# A Minibinder Interface with a DUF3261 Protein

The starting design is a 70-residue minibinder that sits against the strands of its target, a DUF3261 domain-containing protein from Halioglobus. All structures and outcomes described here are computed, and none has been measured.

Target sequence: MTHCFQSFLRCLTLVLFAAQTQAHPSHTSFAEIGWAESGEQLEVALRVIPEDLEEVLALQQGRAVTLMDSPAVQSMVHTWLSEEFRVYAGDSLLPIALVGMELESYRASWLFFTVNASPDEKLTLQNRILIRHNSAARARVQINTVQRLWQPANDRMTFTDEHPQSLWVPQQ

Starting design: MLLAEVQKGENYKYQVYRRDNDDDDDDDDDDDDLNAPYKVFIRQRQPDGTGALNKIKRFDRYEDVEAFVQ

The predicted pose of the binder on its target:
């Protein structure tokens, strides 16, 4: 009788532990970038871990932040993006505009924004998304990847603390 | 490749894309949402008349796209 009860408790414990380990293992972000229909803006879809986003916004605000699509969170995200995702034409920092957010999933937060850019310009992308947050607070490596929209998966750029920027070559 | 465009009300346009690369079968499960064969770009009409990319929905199967965009 006691063996069946102990076996049940061990199985239940393993199931609960396995469920708790379903957190995403990587501190990664990645973005898909393509040209807007107008040809005068880059469009960016950026995925981050929701807990990382909440933490960095909370540090920025000095209080807890609940992710929701509100004007206050939109403003916080725009400020944070402008600091950590930068596109330059030569020495000129190009403006970002936040267009949309998907904050419902506990697995991923998606941020949609534009960068005012011309396809005739040589662009430098600095992607420091969460690099300062993770290295300062947690002593861990943040890996940021960028893929052009509808490009092969192996055509990705990677950004780390040691290599936070890359030349962005326009694609036809 | 662009498969379809569907106007949804006055302010939204859905663009259905299929991934063009048939030999892109890499099996990294962590990248499933980046490698989905179907994407629906949801563009929201802006005051200047352009359609800004507001959301991307990703699907493994075309019938799920059809149900979503109906």
């Amino acid at each position: 009788m006691t063996h069946c009860f102990q076996s049940f408790l061990r199985c239940l414990t393993l199931v609960l532990f396995a469920a708790q380990t379903q957190a995403h293992p990587s501190h990664t972000s990645f973005a898909e970038i393509g040209w807007a229909e107008s040809g005068e803006q880059l469009e960016v879809a950026l995925r981050v871990i929701p807990e990382d986003l909440e933490e960095v916004l909370a540090l920025q605000q000095g209080r807890a932040v609940t992710l929701m699509d509100s004007p206050a969170v939109q403003s916080m995200v725009h400020t944070w993006l402008s600091e950590e995702f930068r596109v330059y034409a030569g020495d000129s920092l190009l403006p970002i505009a936040l267009v949309g957010m998907e904050l419902e999933s506990y697995r991923a937060s998606w941020l949609f924004f534009t960068v005012n850019a011309s396809p005739d310009e040589k662009l430098t992308l600095q992607n420091r998304i969460l690099i300062r947050h993770n290295s300062a607070a947690r002593a861990r490596v943040q890996i940021n990847t960028v893929q052009r929209l509808w490009q092969p998966a192996n055509d990705r750029m990677t950004f780390t603390d040691e290599h936070p920027q890359s030349l962005w070559v326009p694609q036809q | 490749m662009l498969l379809a465009e569907v106007q949804k009300g006055e302010n939204y346009k859905y663009q259905v894309y299929r991934r063009d690369n048939d030999d892109d079968d890499d099996d990294d499960d962590d990248d499933d949402d980046l490698n989905a064969p179907y994407k629906v770009f949801i563009r929201q009409r802006q005051p200047d008349g352009t359609g800004a990319l507001n959301k991307i929905k990703r699907f493994d199967r075309y019938e799920d796209v059809e149900a979503f965009v109906q």

The binder's fourth strand runs along the target, hydrogen bonding to target Glu43 and to the backbone of Val99 and Met101. Binder lysines and arginines pair with target Glu32, Glu37, Glu43 and Glu102, while an aspartate-rich binder loop reaches target Phe30 and Arg47. Each step makes one or more replacements in the running best, initially this design.

## The second and third strands

Step 1 changes glutamine 15 to methionine, tyrosine 17 to arginine, arginine 43 to lysine and asparagine 54 to glutamine. In that order, the original residues graze target Glu37, rest on Trp150, pair with Glu43 and hydrogen bond to the Val99 backbone. Predicted affinity is far lower. The variant has no reliable pose, so its contacts cannot explain the loss.

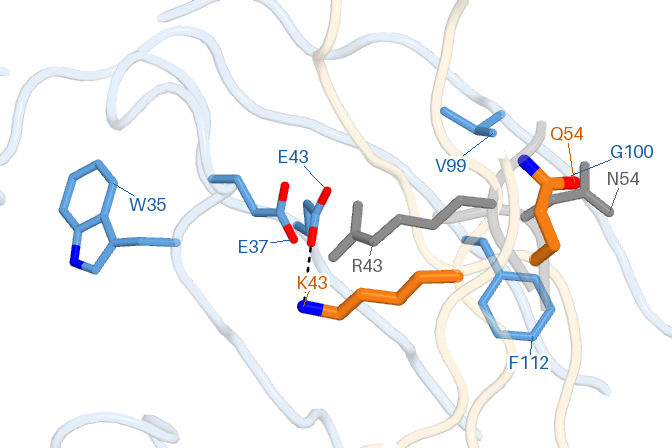
Binder asparagine 54 to glutamine and arginine 43 to lysine near target Val99 and Glu43, with old side chains gray, new ones orange and target residues blue. These views use one predicted model apiece and draw its polar contacts as dashes; some don't hold up in repeat predictions, and the text doesn't count them.

Step 2 changes aspartate 24 to alanine, aspartate 33 to lysine, phenylalanine 41 to tyrosine and arginine 43 to serine. Binder Asp24 brushes target Ala153, Phe41 lies against target Leu149 and Trp150, and Asp33 and Arg43 pair with target Arg47 and Glu43. The result is much lower predicted affinity and an uncertain placement, plausibly because both salt bridges are removed.

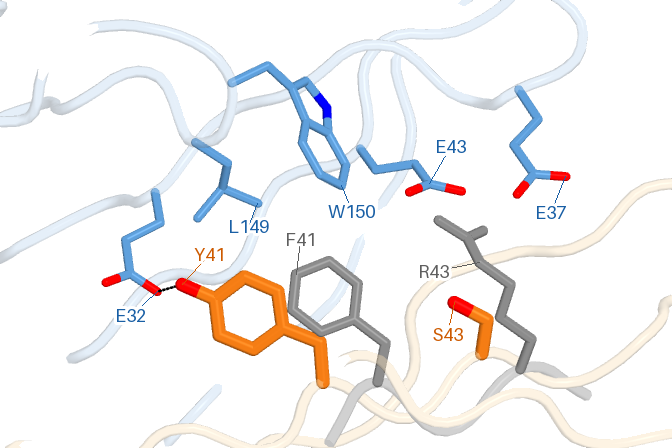
Binder phenylalanine 41 to tyrosine and arginine 43 to serine, with target Glu43, Leu149 and Trp150.

Step 3 takes tyrosine 17 to arginine, phenylalanine 41 to methionine, arginine 43 to glutamate and arginine 58 to lysine. Both rings touch target Trp150, Arg43 pairs with target Glu43, and Arg58 meets target Glu32 and Trp110. Predicted affinity falls steeply, and no dependable pose emerges. Placing an acid opposite target Glu43 may contribute.

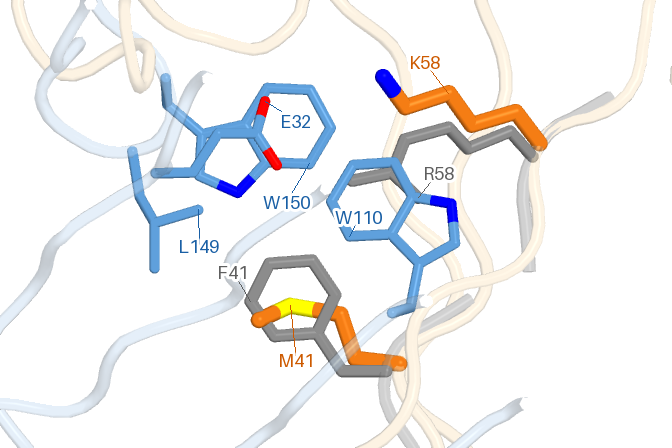
Binder phenylalanine 41 to methionine and arginine 58 to lysine, overlaid on the earlier pose beside target Glu32, Trp110, Leu149 and Trp150.

Step 4 converts aspartate 31 to glutamate, aspartate 33 to phenylalanine, lysine 39 to leucine and arginine 43 to asparagine. Binder Asp31 has no regular partner, whereas the others pair with target Arg47, Glu32 and Glu43, and Lys39 also touches target Trp150. This variant has far lower predicted affinity. Its contacts are unresolved, but the loss of complementary charges is a likely cause.

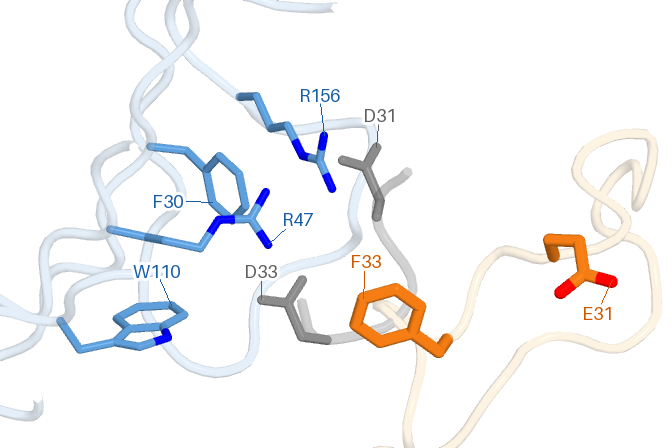
Binder aspartate 33 to phenylalanine and aspartate 31 to glutamate, overlaid on the earlier pose near target Phe30 and Arg47.

## The fourth strand and its surroundings

Step 5 makes a single replacement, lysine 55 to glutamate. The lysine hydrogen bonds to the backbone of target Met101 and lies against Glu102. Predicted affinity is much lower. Although no trustworthy pose is available, repulsion between the new carboxylate and target Glu102 is a reasonable inference.

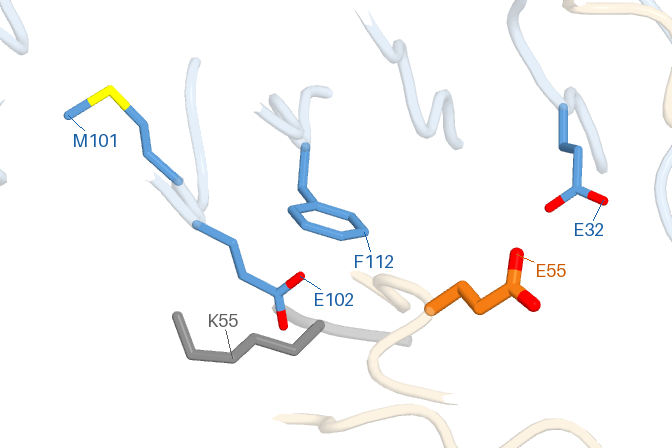
Binder lysine 55 to glutamate, overlaid on the earlier pose beside target Met101 and Glu102.

Step 6 changes arginine 18 to lysine, lysine 39 to arginine, leucine 53 to phenylalanine and lysine 55 to methionine. Binder Arg18 makes no lasting contact, Lys39 meets target Glu32 and Trp150, Leu53 bonds through its backbone to target Glu43, and Lys55 meets target Met101 and Glu102. A large drop in predicted affinity follows, with no settled pose. Losing the positive charge at binder position 55 is one possible cause.

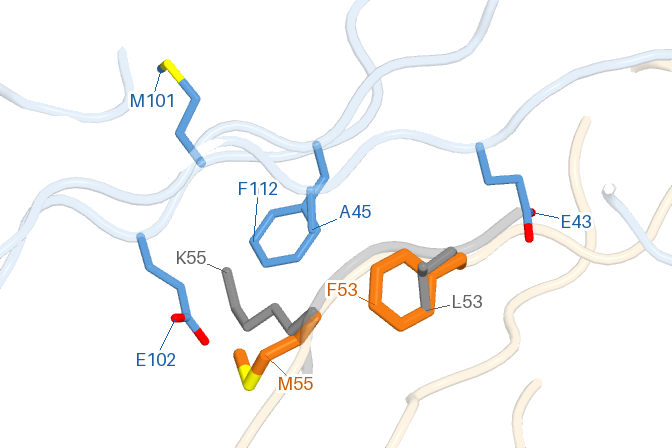
Binder leucine 53 to phenylalanine and lysine 55 to methionine, overlaid on the earlier pose near target Glu43, Glu102 and Phe112.

Step 7 combines tyrosine 17 to leucine, aspartate 30 to tryptophan, leucine 34 to alanine and lysine 55 to glutamate. Binder Tyr17, Leu34 and Lys55 touch target Trp150, Phe30 and Glu102 respectively, while Asp30 has no consistent partner. Predicted affinity is again far lower and the pose uncertain. The glutamate, damaging alone in step 5, could be sufficient explanation.

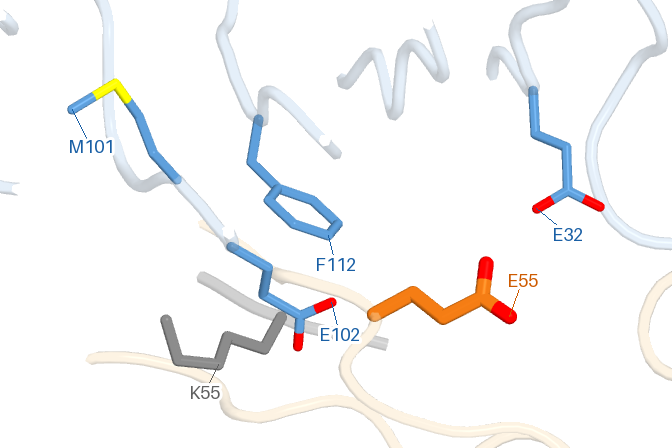
Binder lysine 55 to glutamate, overlaid on the earlier pose among target Glu32, Met101, Glu102 and Phe112.

Step 8 changes alanine 52 to leucine, where the alanine's methyl group rests on target Val99. Predicted affinity is far higher, and this variant becomes the running best. The leucine keeps the Val99 contact, while binder Thr50 now touches target Glu37 and the backbone of binder Gly51 hydrogen bonds to it. The larger nonpolar side chain probably fills the space beside Val99 better and steadies this stretch of strand.

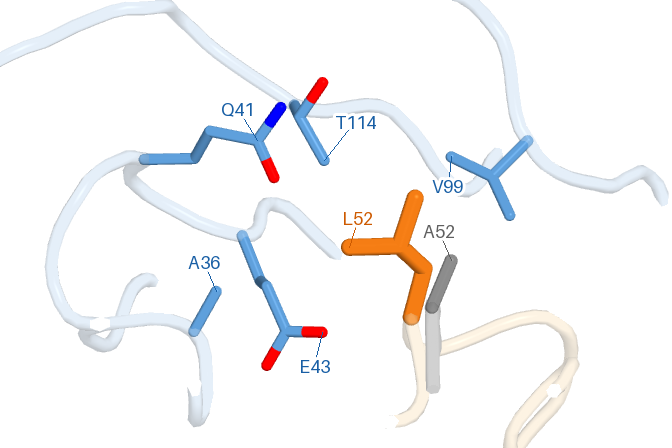
Binder alanine 52 to leucine, with target Val99 and Thr114.

Step 9 takes aspartate 23 to tryptophan, leucine 34 to phenylalanine, glutamine 44 to histidine and asparagine 54 to aspartate. Binder Asp23 has no stable contact, Leu34 now nestles against target Phe30, Arg47 and Trp110, Gln44 grazes target Val99, and Asn54 bonds to that valine's backbone. Predicted affinity comes out much lower. Without a credible pose, the contacts offer no explanation.

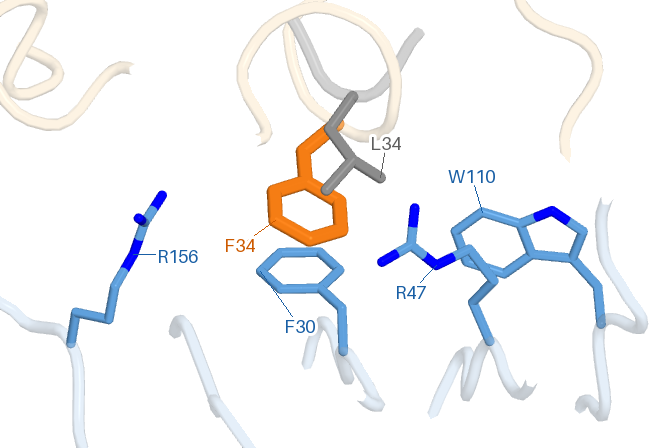
Binder leucine 34 to phenylalanine, with target Phe30, Arg47 and Trp110.

Step 10 changes aspartate 22 to phenylalanine, aspartate 31 to glutamine, asparagine 54 to methionine and arginine 58 to leucine. Binder Asp22 lacks a regular partner, Asp31 now pairs with target Arg47, Asn54 bonds to target Val99, and Arg58 meets target Glu32 and Trp110. The combination lowers predicted affinity sharply and leaves the placement unclear. The removal of salt bridges may be responsible.

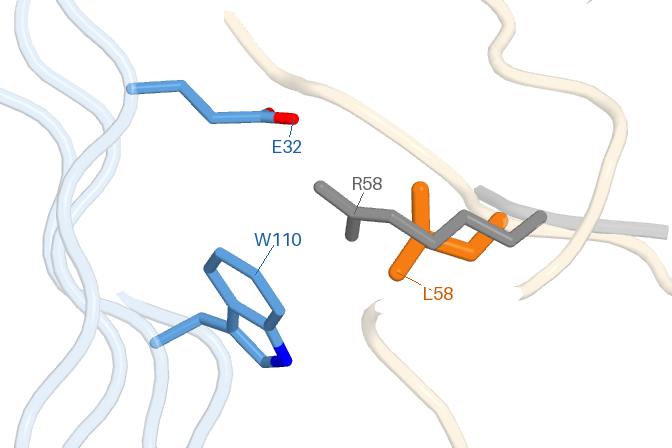
Binder arginine 58 to leucine, with target Glu32 and Trp110.

Step 11 converts glutamine 44 to arginine, threonine 50 to glutamine, asparagine 54 to phenylalanine and lysine 55 to arginine. Beforehand, binder Gln44 and Asn54 meet target Val99, Thr50 touches target Glu37 and Ser38, and Lys55 lies against target Glu102 and Phe112. Predicted affinity is higher, and all four replacements are carried forward.

Binder Arg44 now hydrogen bonds to the target Val99 backbone, and Phe54 rests on target Gly100. Binder Gln50 bonds to target Ser38 and Gln41, while Arg55 bonds to the target Met101 backbone and stays against Glu102. These contacts seem to outweigh the lost bond between binder Gly51 and target Glu37, though no single replacement can be credited.

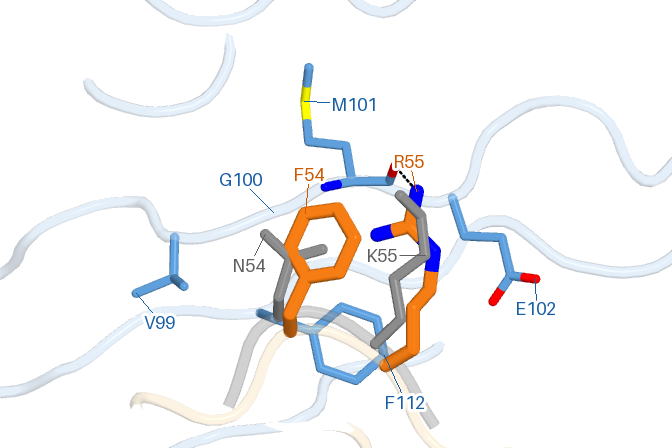
Binder lysine 55 to arginine and asparagine 54 to phenylalanine, with target Gly100, Met101 and Glu102.

## The third strand and the acidic loop

Step 12 changes arginine 18 to glutamate, phenylalanine 41 to glutamate, glutamine 50 to lysine and phenylalanine 59 to tyrosine. Binder Phe41 covers target Leu149 and Trp150, Gln50 bonds to target Ser38 and Gln41, and the other two make no persistent contact. Predicted affinity is far lower, with no reliable pose. A carboxylate is probably a poor match for the nonpolar surface of target Leu149.

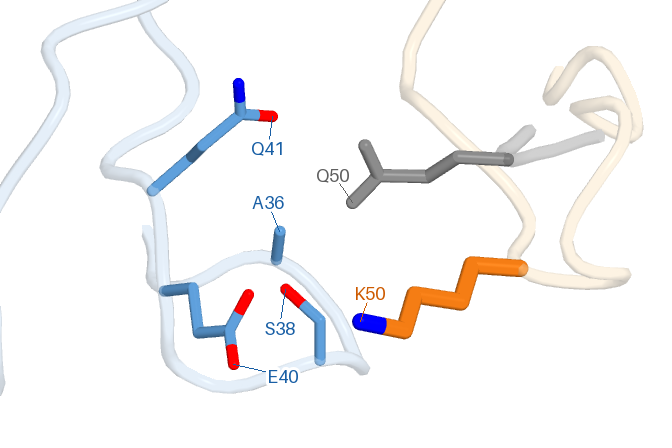
Binder glutamine 50 to lysine, with target Ser38 and Gln41.

Step 13 changes only arginine 43 to glutamate. The arginine lies against target Glu37 and forms a salt bridge with target Glu43. This replacement alone makes predicted affinity much lower. The new contacts are undetermined, but an acid near two target glutamates likely turns attraction into repulsion.

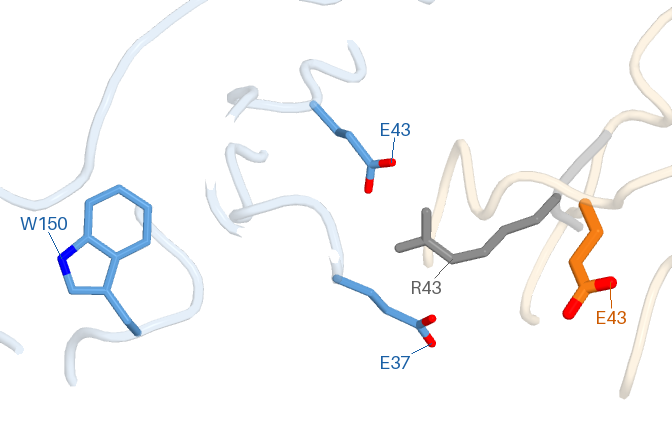
Binder arginine 43 to glutamate, with target Glu37 and Glu43.

Step 14 takes lysine 13 to glutamine, phenylalanine 41 to histidine, glutamine 50 to arginine and isoleucine 56 to valine. Binder Lys13 pairs with target Glu37 and Ile56 touches target Phe112, while Phe41 and Gln50 sit as in step 12. Predicted affinity drops a long way, and the pose is unresolved. A lost salt bridge and reduced nonpolar packing may both matter.

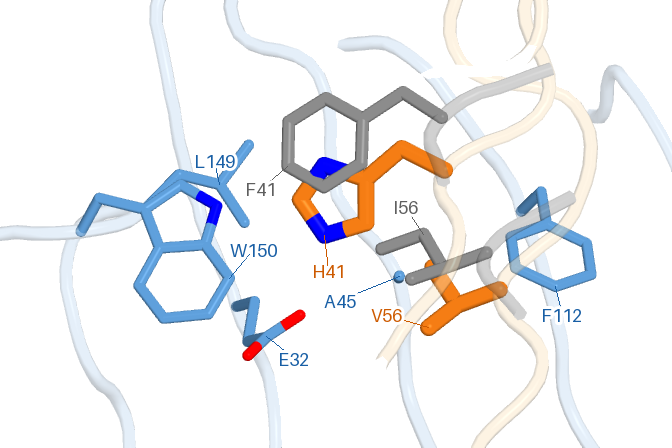
Binder isoleucine 56 to valine and phenylalanine 41 to histidine, with target Phe112, Leu149 and Trp150.

Step 15 changes aspartate 24 to leucine, aspartate 26 to leucine, aspartate 27 to isoleucine and alanine 36 to lysine. None of these loop residues touches the target consistently. The variant has higher predicted affinity and becomes the running best.

Binder Ile27 settles against target Phe30 and Arg156, Leu26 brushes that arginine, and Leu24 and Lys36 remain without steady partners. Binder Asp25 gains a backbone hydrogen bond to target Arg156, and Asp29 a salt bridge with target Arg47, while binder Tyr17 and Phe41 leave target Trp150. A less acidic, more hydrophobic loop may lie more readily on the target, although the individual contributions are not separated.

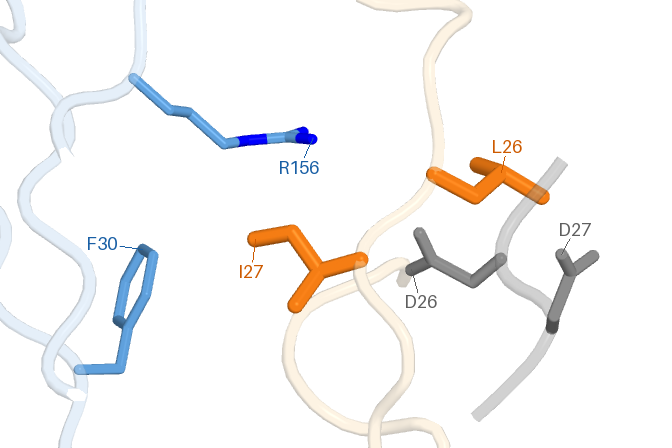
Binder aspartate 27 to isoleucine and aspartate 26 to leucine near target Phe30 and Arg156, with the old binder overlaid on the new pose.

## The interface as a whole

The best design overall carries the replacements of steps 8, 11 and 15. Its interface is modelled with confidence, and its predicted affinity is far higher than that of the start.

Final design: MLLAEVQKGENYKYQVYRRDNDDLDLIDDDDDDLNKPYKVFIRRRQPDGQGLLFRIKRFDRYEDVEAFVQ

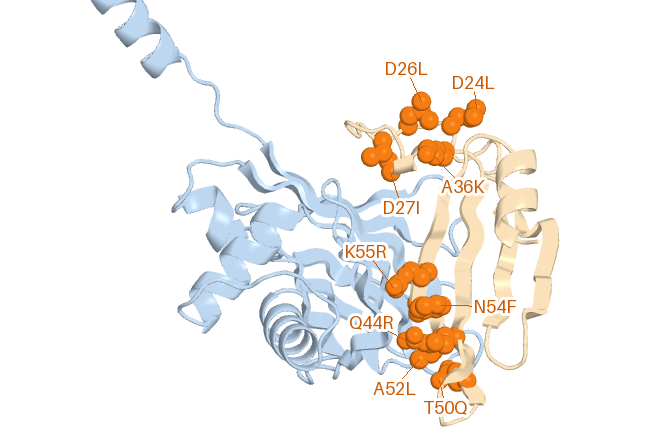
The final complex, with the target pale blue, the binder pale orange and side chains that differ from the start as orange spheres.

The predictions favor a fourth strand that combines hydrogen bonds with nonpolar packing. The clearest preference is for leucine over alanine at binder position 52, which ends up against target Val99 and Thr114, while binder Leu53 and Ile56 cover target Phe112. They also favor positive side chains at binder positions 43 and 55, facing target Glu43 and Glu102. Every variant that gives up Arg43 fares worse, including one with lysine among other replacements. Binder Lys13, Lys39, Lys57 and Arg58 supply further salt bridges to target glutamates, though none is tested alone.

Support for the remaining positions comes only from grouped replacements. These favor hydrogen bonding from binder Arg44 and Gln50, Phe41 against target Leu149, and a loop that offers Ile27 and Leu34 to target Phe30 while keeping Asp29 and Asp31 near target Arg47. Above all, the predictions argue against glutamate at binder positions 43 and 55, and more tentatively against removing salt bridges or placing polar side chains at position 41.